The target is a DUF488 domain-containing protein from Chloroflexota.

Target sequence: MALDRKRRRIVTRPAEEIDFYTVGYQGRDIVSFVASLTQARVETLLDIRFTPVSMYKPAFSRKNLETALSAAGIDYLHMPDLGVPSEVRKQAAQSGRRSDIWAWYDEYVVSRFAEGNLDWFFNSANHPIAMMCVERDPRDCHRHLLADALSRHGLISRDI

Starting nanobody, numbered sequentially along the chain: QVQLQESGGGLVQAGGSLRLSCAASAAIFSNYHMGWYRQAPGKERAAAAAAGLDDDTYAADSVKGRFTISRDNAKNTVYLQMNSLKPEDTAVYYCAAAVFRGEEYDYWGQGTQVTVSS

All structures and binding outcomes here are computed predictions, not lab measurements.

## Design 1: D56->T

In the binder's CDR2, D56 forms a hydrogen bond with target Q26 and a salt bridge with target R136. Introducing D56->T is predicted to impair binding severely.

The variant has no reliable pose. Threonine is uncharged and branches near the backbone, so it probably cannot replace the carboxylate that links those two residues. We keep the starting design.

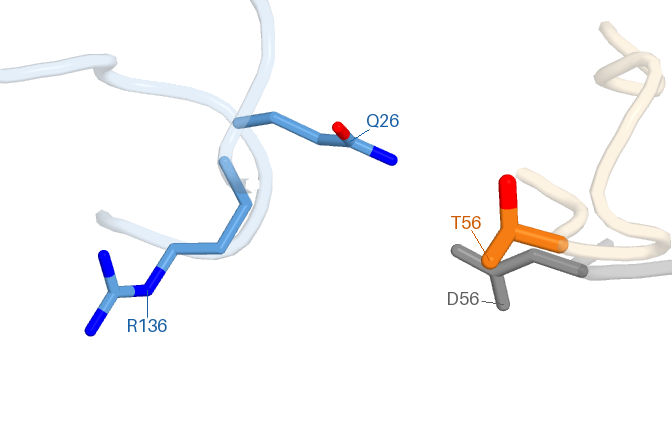
D56->T beside target Q26 and R136, with the old side chain gray, the new one orange and target residues blue. In every panel, a dashed line is a polar contact in that particular model; some don't hold up in repeat predictions, and the text doesn't count them.

## Design 2: G102->D

Binder G102, in CDR3, hydrogen-bonds through its backbone to target S54. The computed call on G102->D: no real difference.

The aspartate hydrogen-bonds to target Y25 and S54 and to the backbone of M55 and Y56. Next door, however, binder R101 loses its salt bridge with target E135. The gains and the loss may cancel, and the starting design stays.

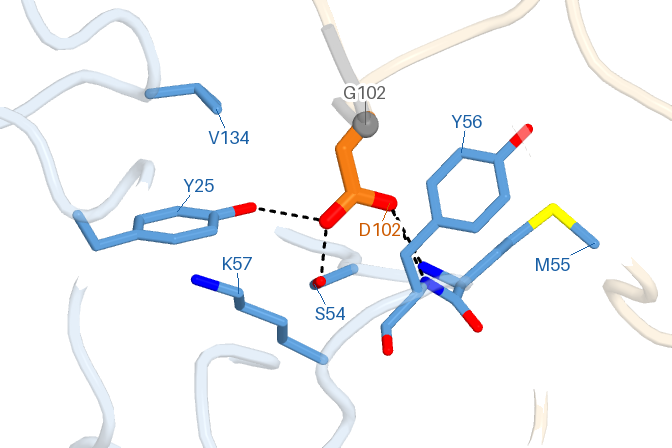
G102->D with target Y25, S54, M55 and Y56.

## Design 3: V99->F

Also in CDR3, binder V99 rests against target R89, R98 and I101, and its backbone hydrogen-bonds to R98. V99->F is likely a large improvement in binding.

Phenylalanine keeps those contacts and also reaches target A92 and W102. In CDR1, binder A27 now meets target A93, and N31 engages target R98. The ring seems to fill a greasy space that valine only partly occupies. This becomes the best design so far.

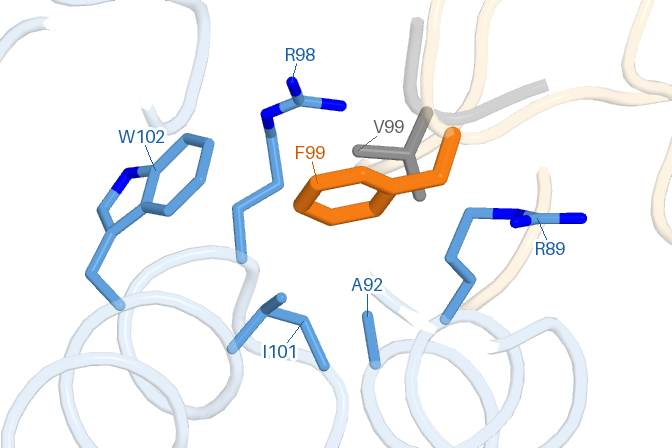
V99->F among target R89, A92, R98, I101 and W102.

## Design 4: Y32->F

Binder Y32, in CDR1, lies against target A92 and A93 and hydrogen-bonds to the backbone of R89 and A93. Against the best design so far, the Y32->F variant roughly ties on predicted affinity.

The hydrogen bonds leave with the hydroxyl, while the ring still covers both alanines. That suggests the packing matters more. The mutation is not kept.

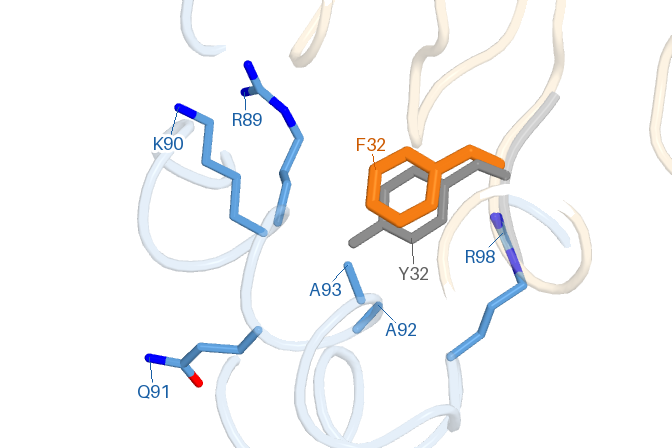
Y32->F near target R89, A92 and A93.

## Design 5: D106->Q

Binder D106, in CDR3, sits against target R89 and K90, forming a salt bridge with R89. After D106->Q, predicted affinity falls sharply relative to the best design so far.

The binder shifts, the glutamine only grazes target A93, and CDR1 loses contacts with target A93, G96 and R98. A neutral amide cannot make the salt bridge, which probably helps hold the binder against this basic helix. D106 stays.

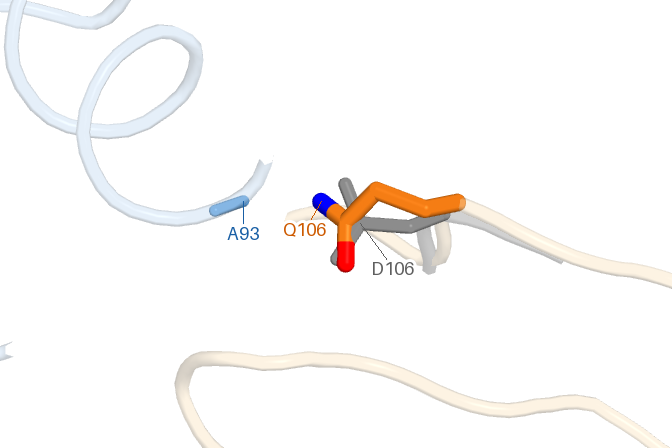
D106->Q near target A93, with the old binder laid onto the new pose.

## Design 6: F100->L

The ring of binder F100, in CDR3, nestles among target V84, R89, W102, C141 and H142. The sequence containing F100->L is predicted to bind far more loosely.

No dependable pose emerges. Leucine is hydrophobic too, so this pocket appears to need the size and flat shape of a ring as well. We keep F100.

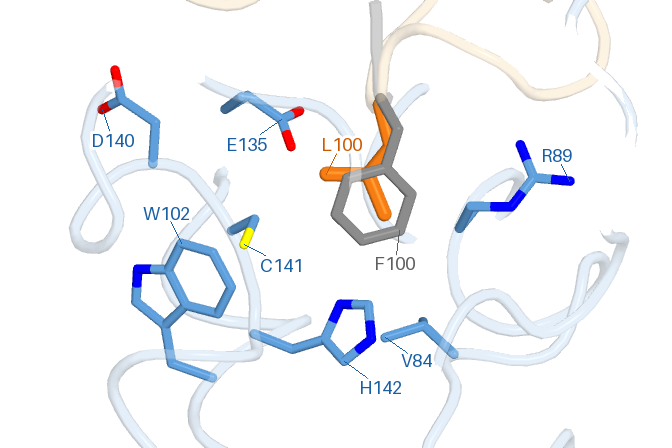
F100->L with target V84, R89, W102, C141 and H142.

## Design 7: R101->K

Binder R101, in CDR3, lies along target Q26 and hydrogen-bonds to it, while its backbone bonds to target E135. In this binder, R101->K is expected to weaken binding greatly.

Lysine still touches Q26, but both hydrogen bonds disappear and several CDR1 contacts go too. Since the charge is unchanged, the likely cause is losing the reach and bonding geometry of arginine's guanidinium group. R101 stays.

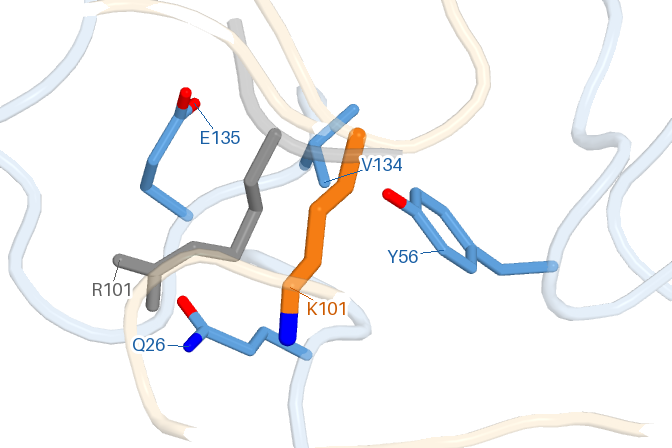
R101->K near target Q26 and E135.

## Design 8: H33->L

Binder H33, in CDR1, only brushes target R98 and E135. The predicted verdict on H33->L: much worse.

The variant finds no convincing pose, which such faint contacts do not explain. Histidine may suit these charged surroundings or support the binder's own loops. The mutation is dropped.

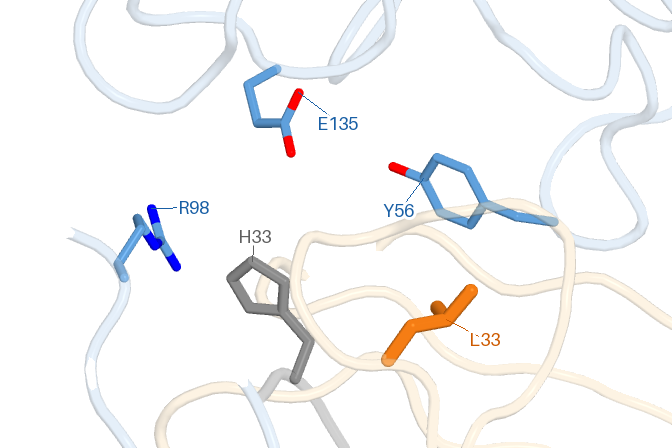
H33->L near target Y56, R98 and E135.

## Design 9: D54->N

Binder D54, in CDR2, sits close to target D140, putting like charges together. D54->N is likely a major setback for binding.

The asparagine barely reaches target Q26. Binder D56 loses its hydrogen bond to Q26, and binder Y32 loses contacts with target A92 and A93. Why removing an apparent repulsion hurts is unclear, though the aspartate may help position CDR2. We keep D54.

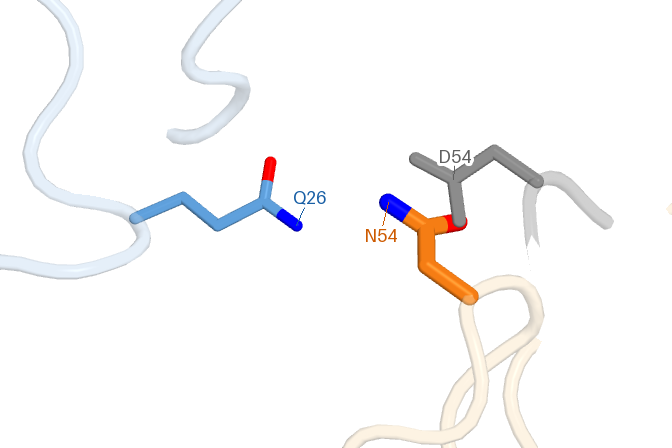
D54->N near target Q26.

## Design 10: G102->D with F99

In the best design so far, which carries F99, binder G102 makes only glancing contact with target Y56. Against that design, the G102->D variant wins on predicted affinity.

The aspartate hydrogen-bonds to target Y25 and S54 and to the backbone of M55 and Y56, and it also touches V134. A small carboxylate is well suited to accepting hydrogen bonds from such a loop.

The same mutation ties in design 2, where binder R101 gives up a salt bridge to target E135. With F99 present, that bridge is already absent, so the new bonds may come at less cost. V99->F/G102->D is now the best design so far.

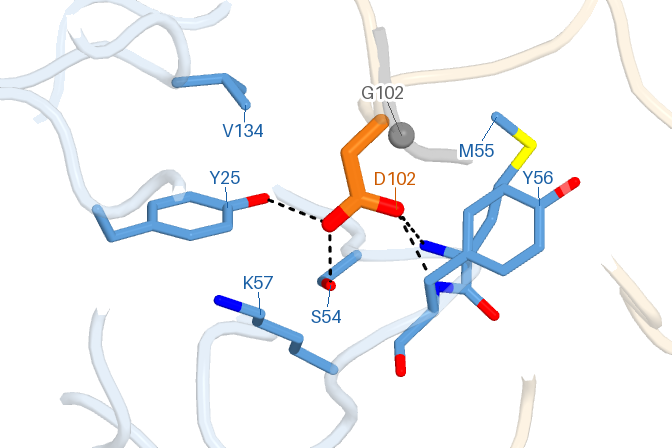
G102->D with target Y25, S54, M55, Y56 and V134.

## Design 11: H33->Y

Binder H33 still has only slight contact with target R98 and E135. Following H33->Y, computed affinity drops steeply from that of the best design so far.

Tyrosine engages those residues no better, and nearby binder A27 and N31 lose contacts with target A93, R97 and R98. With both leucine and tyrosine faring badly, the site may need histidine's compact, polar ring to keep CDR1 in place. H33 stays.

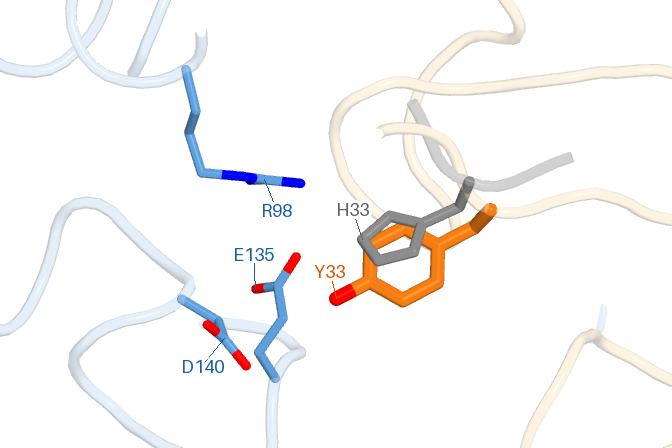
H33->Y near target R98, E135 and D140.

## Design 12: I28->F

Binder I28, in CDR1, just skims target A93. The sequence containing I28->F is modelled as binding much less tightly.

There is no trustworthy pose, and the old contact is too slight to explain why. A bulkier ring might disturb the way CDR1 folds. We keep I28.

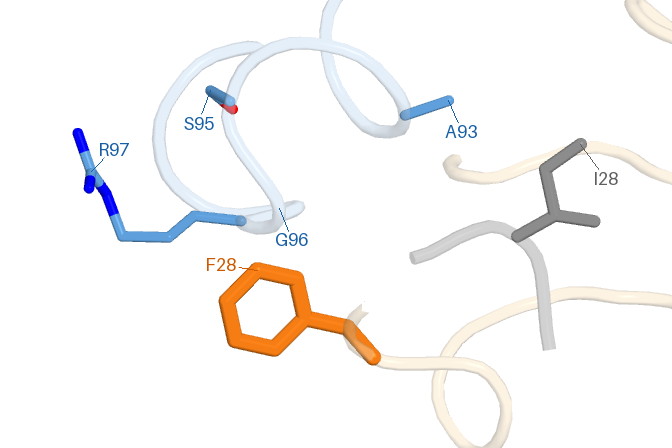
I28->F near target A93, S95, G96 and R97, with the variant laid onto the earlier design's pose.

## Design 13: Y32->R

Binder Y32 now covers target A92 and A93 and hydrogen-bonds to the backbone of R89, K90, A92 and A93. Introducing Y32->R is predicted to damage binding badly.

The binder moves, leaving the arginine hardly touching A93, and binder A27 and N31 lose contacts. A flexible, positive side chain is probably a poor substitute for a ring on this already basic helix. The mutation is dropped.

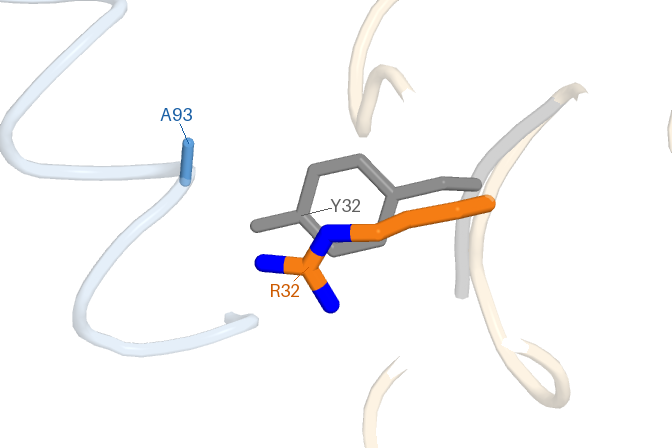
Y32->R near target A93, with the old binder laid onto the new pose.

## Design 14: Y32->I

This mutation replaces the same binder tyrosine, lying over target A92 and A93, with a branched hydrophobic residue. The computed call on Y32->I: far worse.

The pose shifts again, and isoleucine has no lasting contact with the target. Phenylalanine is tolerated in design 4, on an earlier background, while arginine and isoleucine are costly here. Together they point to a need for an aromatic ring. Y32 stays.

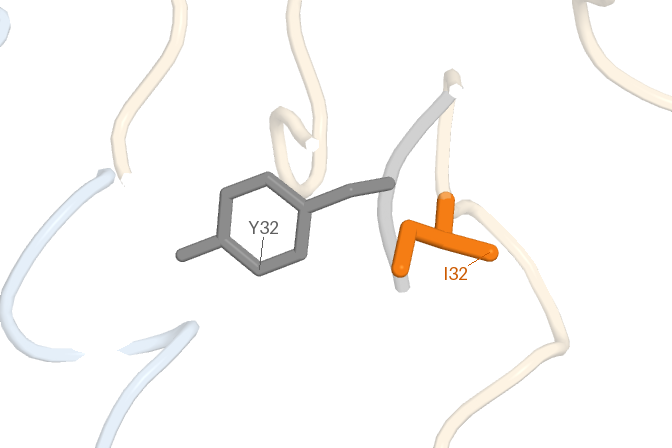
Y32->I, with the old binder laid onto the new pose and no target residue close enough to draw.

## Design 15: D106->M

Binder D106 still lies against target R89 and K90, with its salt bridge to R89. D106->M is likely a serious step back for binding.

The variant has no reliable pose. Polar glutamine and greasy methionine are both longer than aspartate and both neutral, so this position appears to want a short, negative side chain. We keep D106.

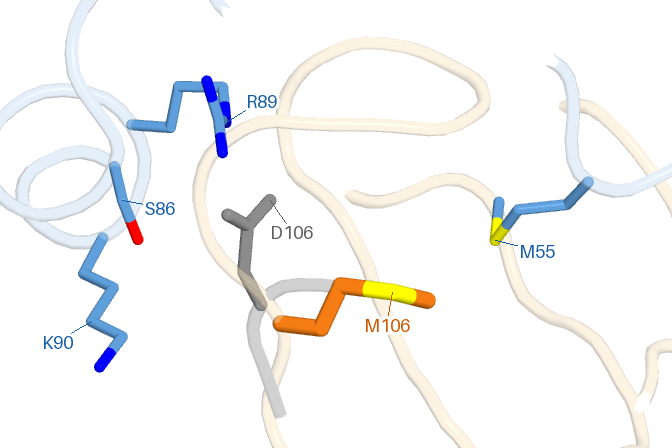
D106->M near target S86, R89 and K90, with the variant laid onto the earlier design's pose.

## Design 16: Y105->N

Binder Y105, in CDR3, leans on target M55 and Y56 and hydrogen-bonds to Y56. Against the best design so far, the Y105->N variant comes out ahead on predicted affinity.

The asparagine only grazes M55, and binder Y32, D102 and E103 each give up some contact, so the contacts do not explain the gain. Perhaps a smaller residue eases crowding beside the target loop that D102 holds. This mutation is kept.

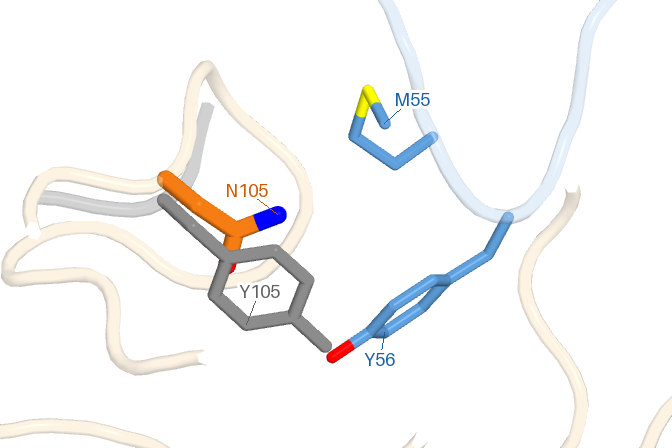
Y105->N beside target M55 and Y56.

## What this target wants

The best design overall is V99->F/G102->D/Y105->N, predicted to bind far better than the starting nanobody, with a confidently modelled interface.

Final sequence: QVQLQESGGGLVQAGGSLRLSCAASAAIFSNYHMGWYRQAPGKERAAAAAAGLDDDTYAADSVKGRFTISRDNAKNTVYLQMNSLKPEDTAVYYCAAAFFRDEENDYWGQGTQVTVSS

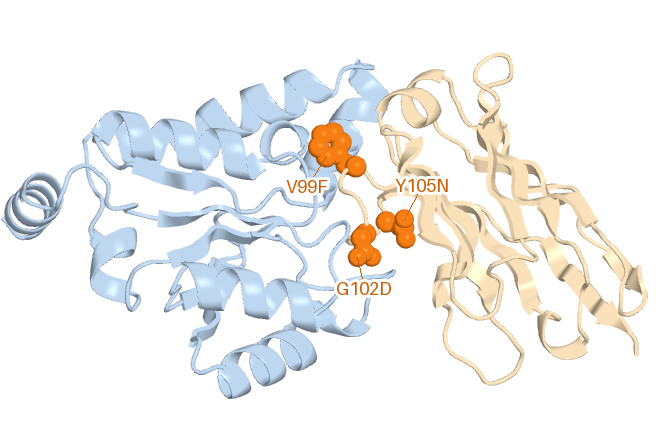
The whole final complex, with the target pale blue, the binder pale orange and the side chains that differ from the start as orange spheres.

The predictions favor aromatic rings at three binder positions. F99 fills the space by target A92, I101 and W102, and F100 occupies the pocket lined by target V84, W102, C141 and H142. Position 32 covers target A92 and A93, where tyrosine or phenylalanine serves.

Around those rings, the predictions favor specific polar side chains. Binder D106 pairs with target R89, as do E103 and E104, which were not varied. Binder D56 links target Q26 and R136, R101 lies along target Q26 and E135, and D102, in the presence of F99, grips the target's S54 to Y56 loop. At binder position 105, the smaller asparagine is preferred to tyrosine.

The changes to avoid, by these predictions, are neutralizing binder D54, D56 or D106, trading the rings at 32, 99 or 100 for nonaromatic side chains, and swapping R101 for lysine. Binder I28 and H33 are also best left alone: they hardly touch the target, yet every replacement tried is predicted to bind much more weakly.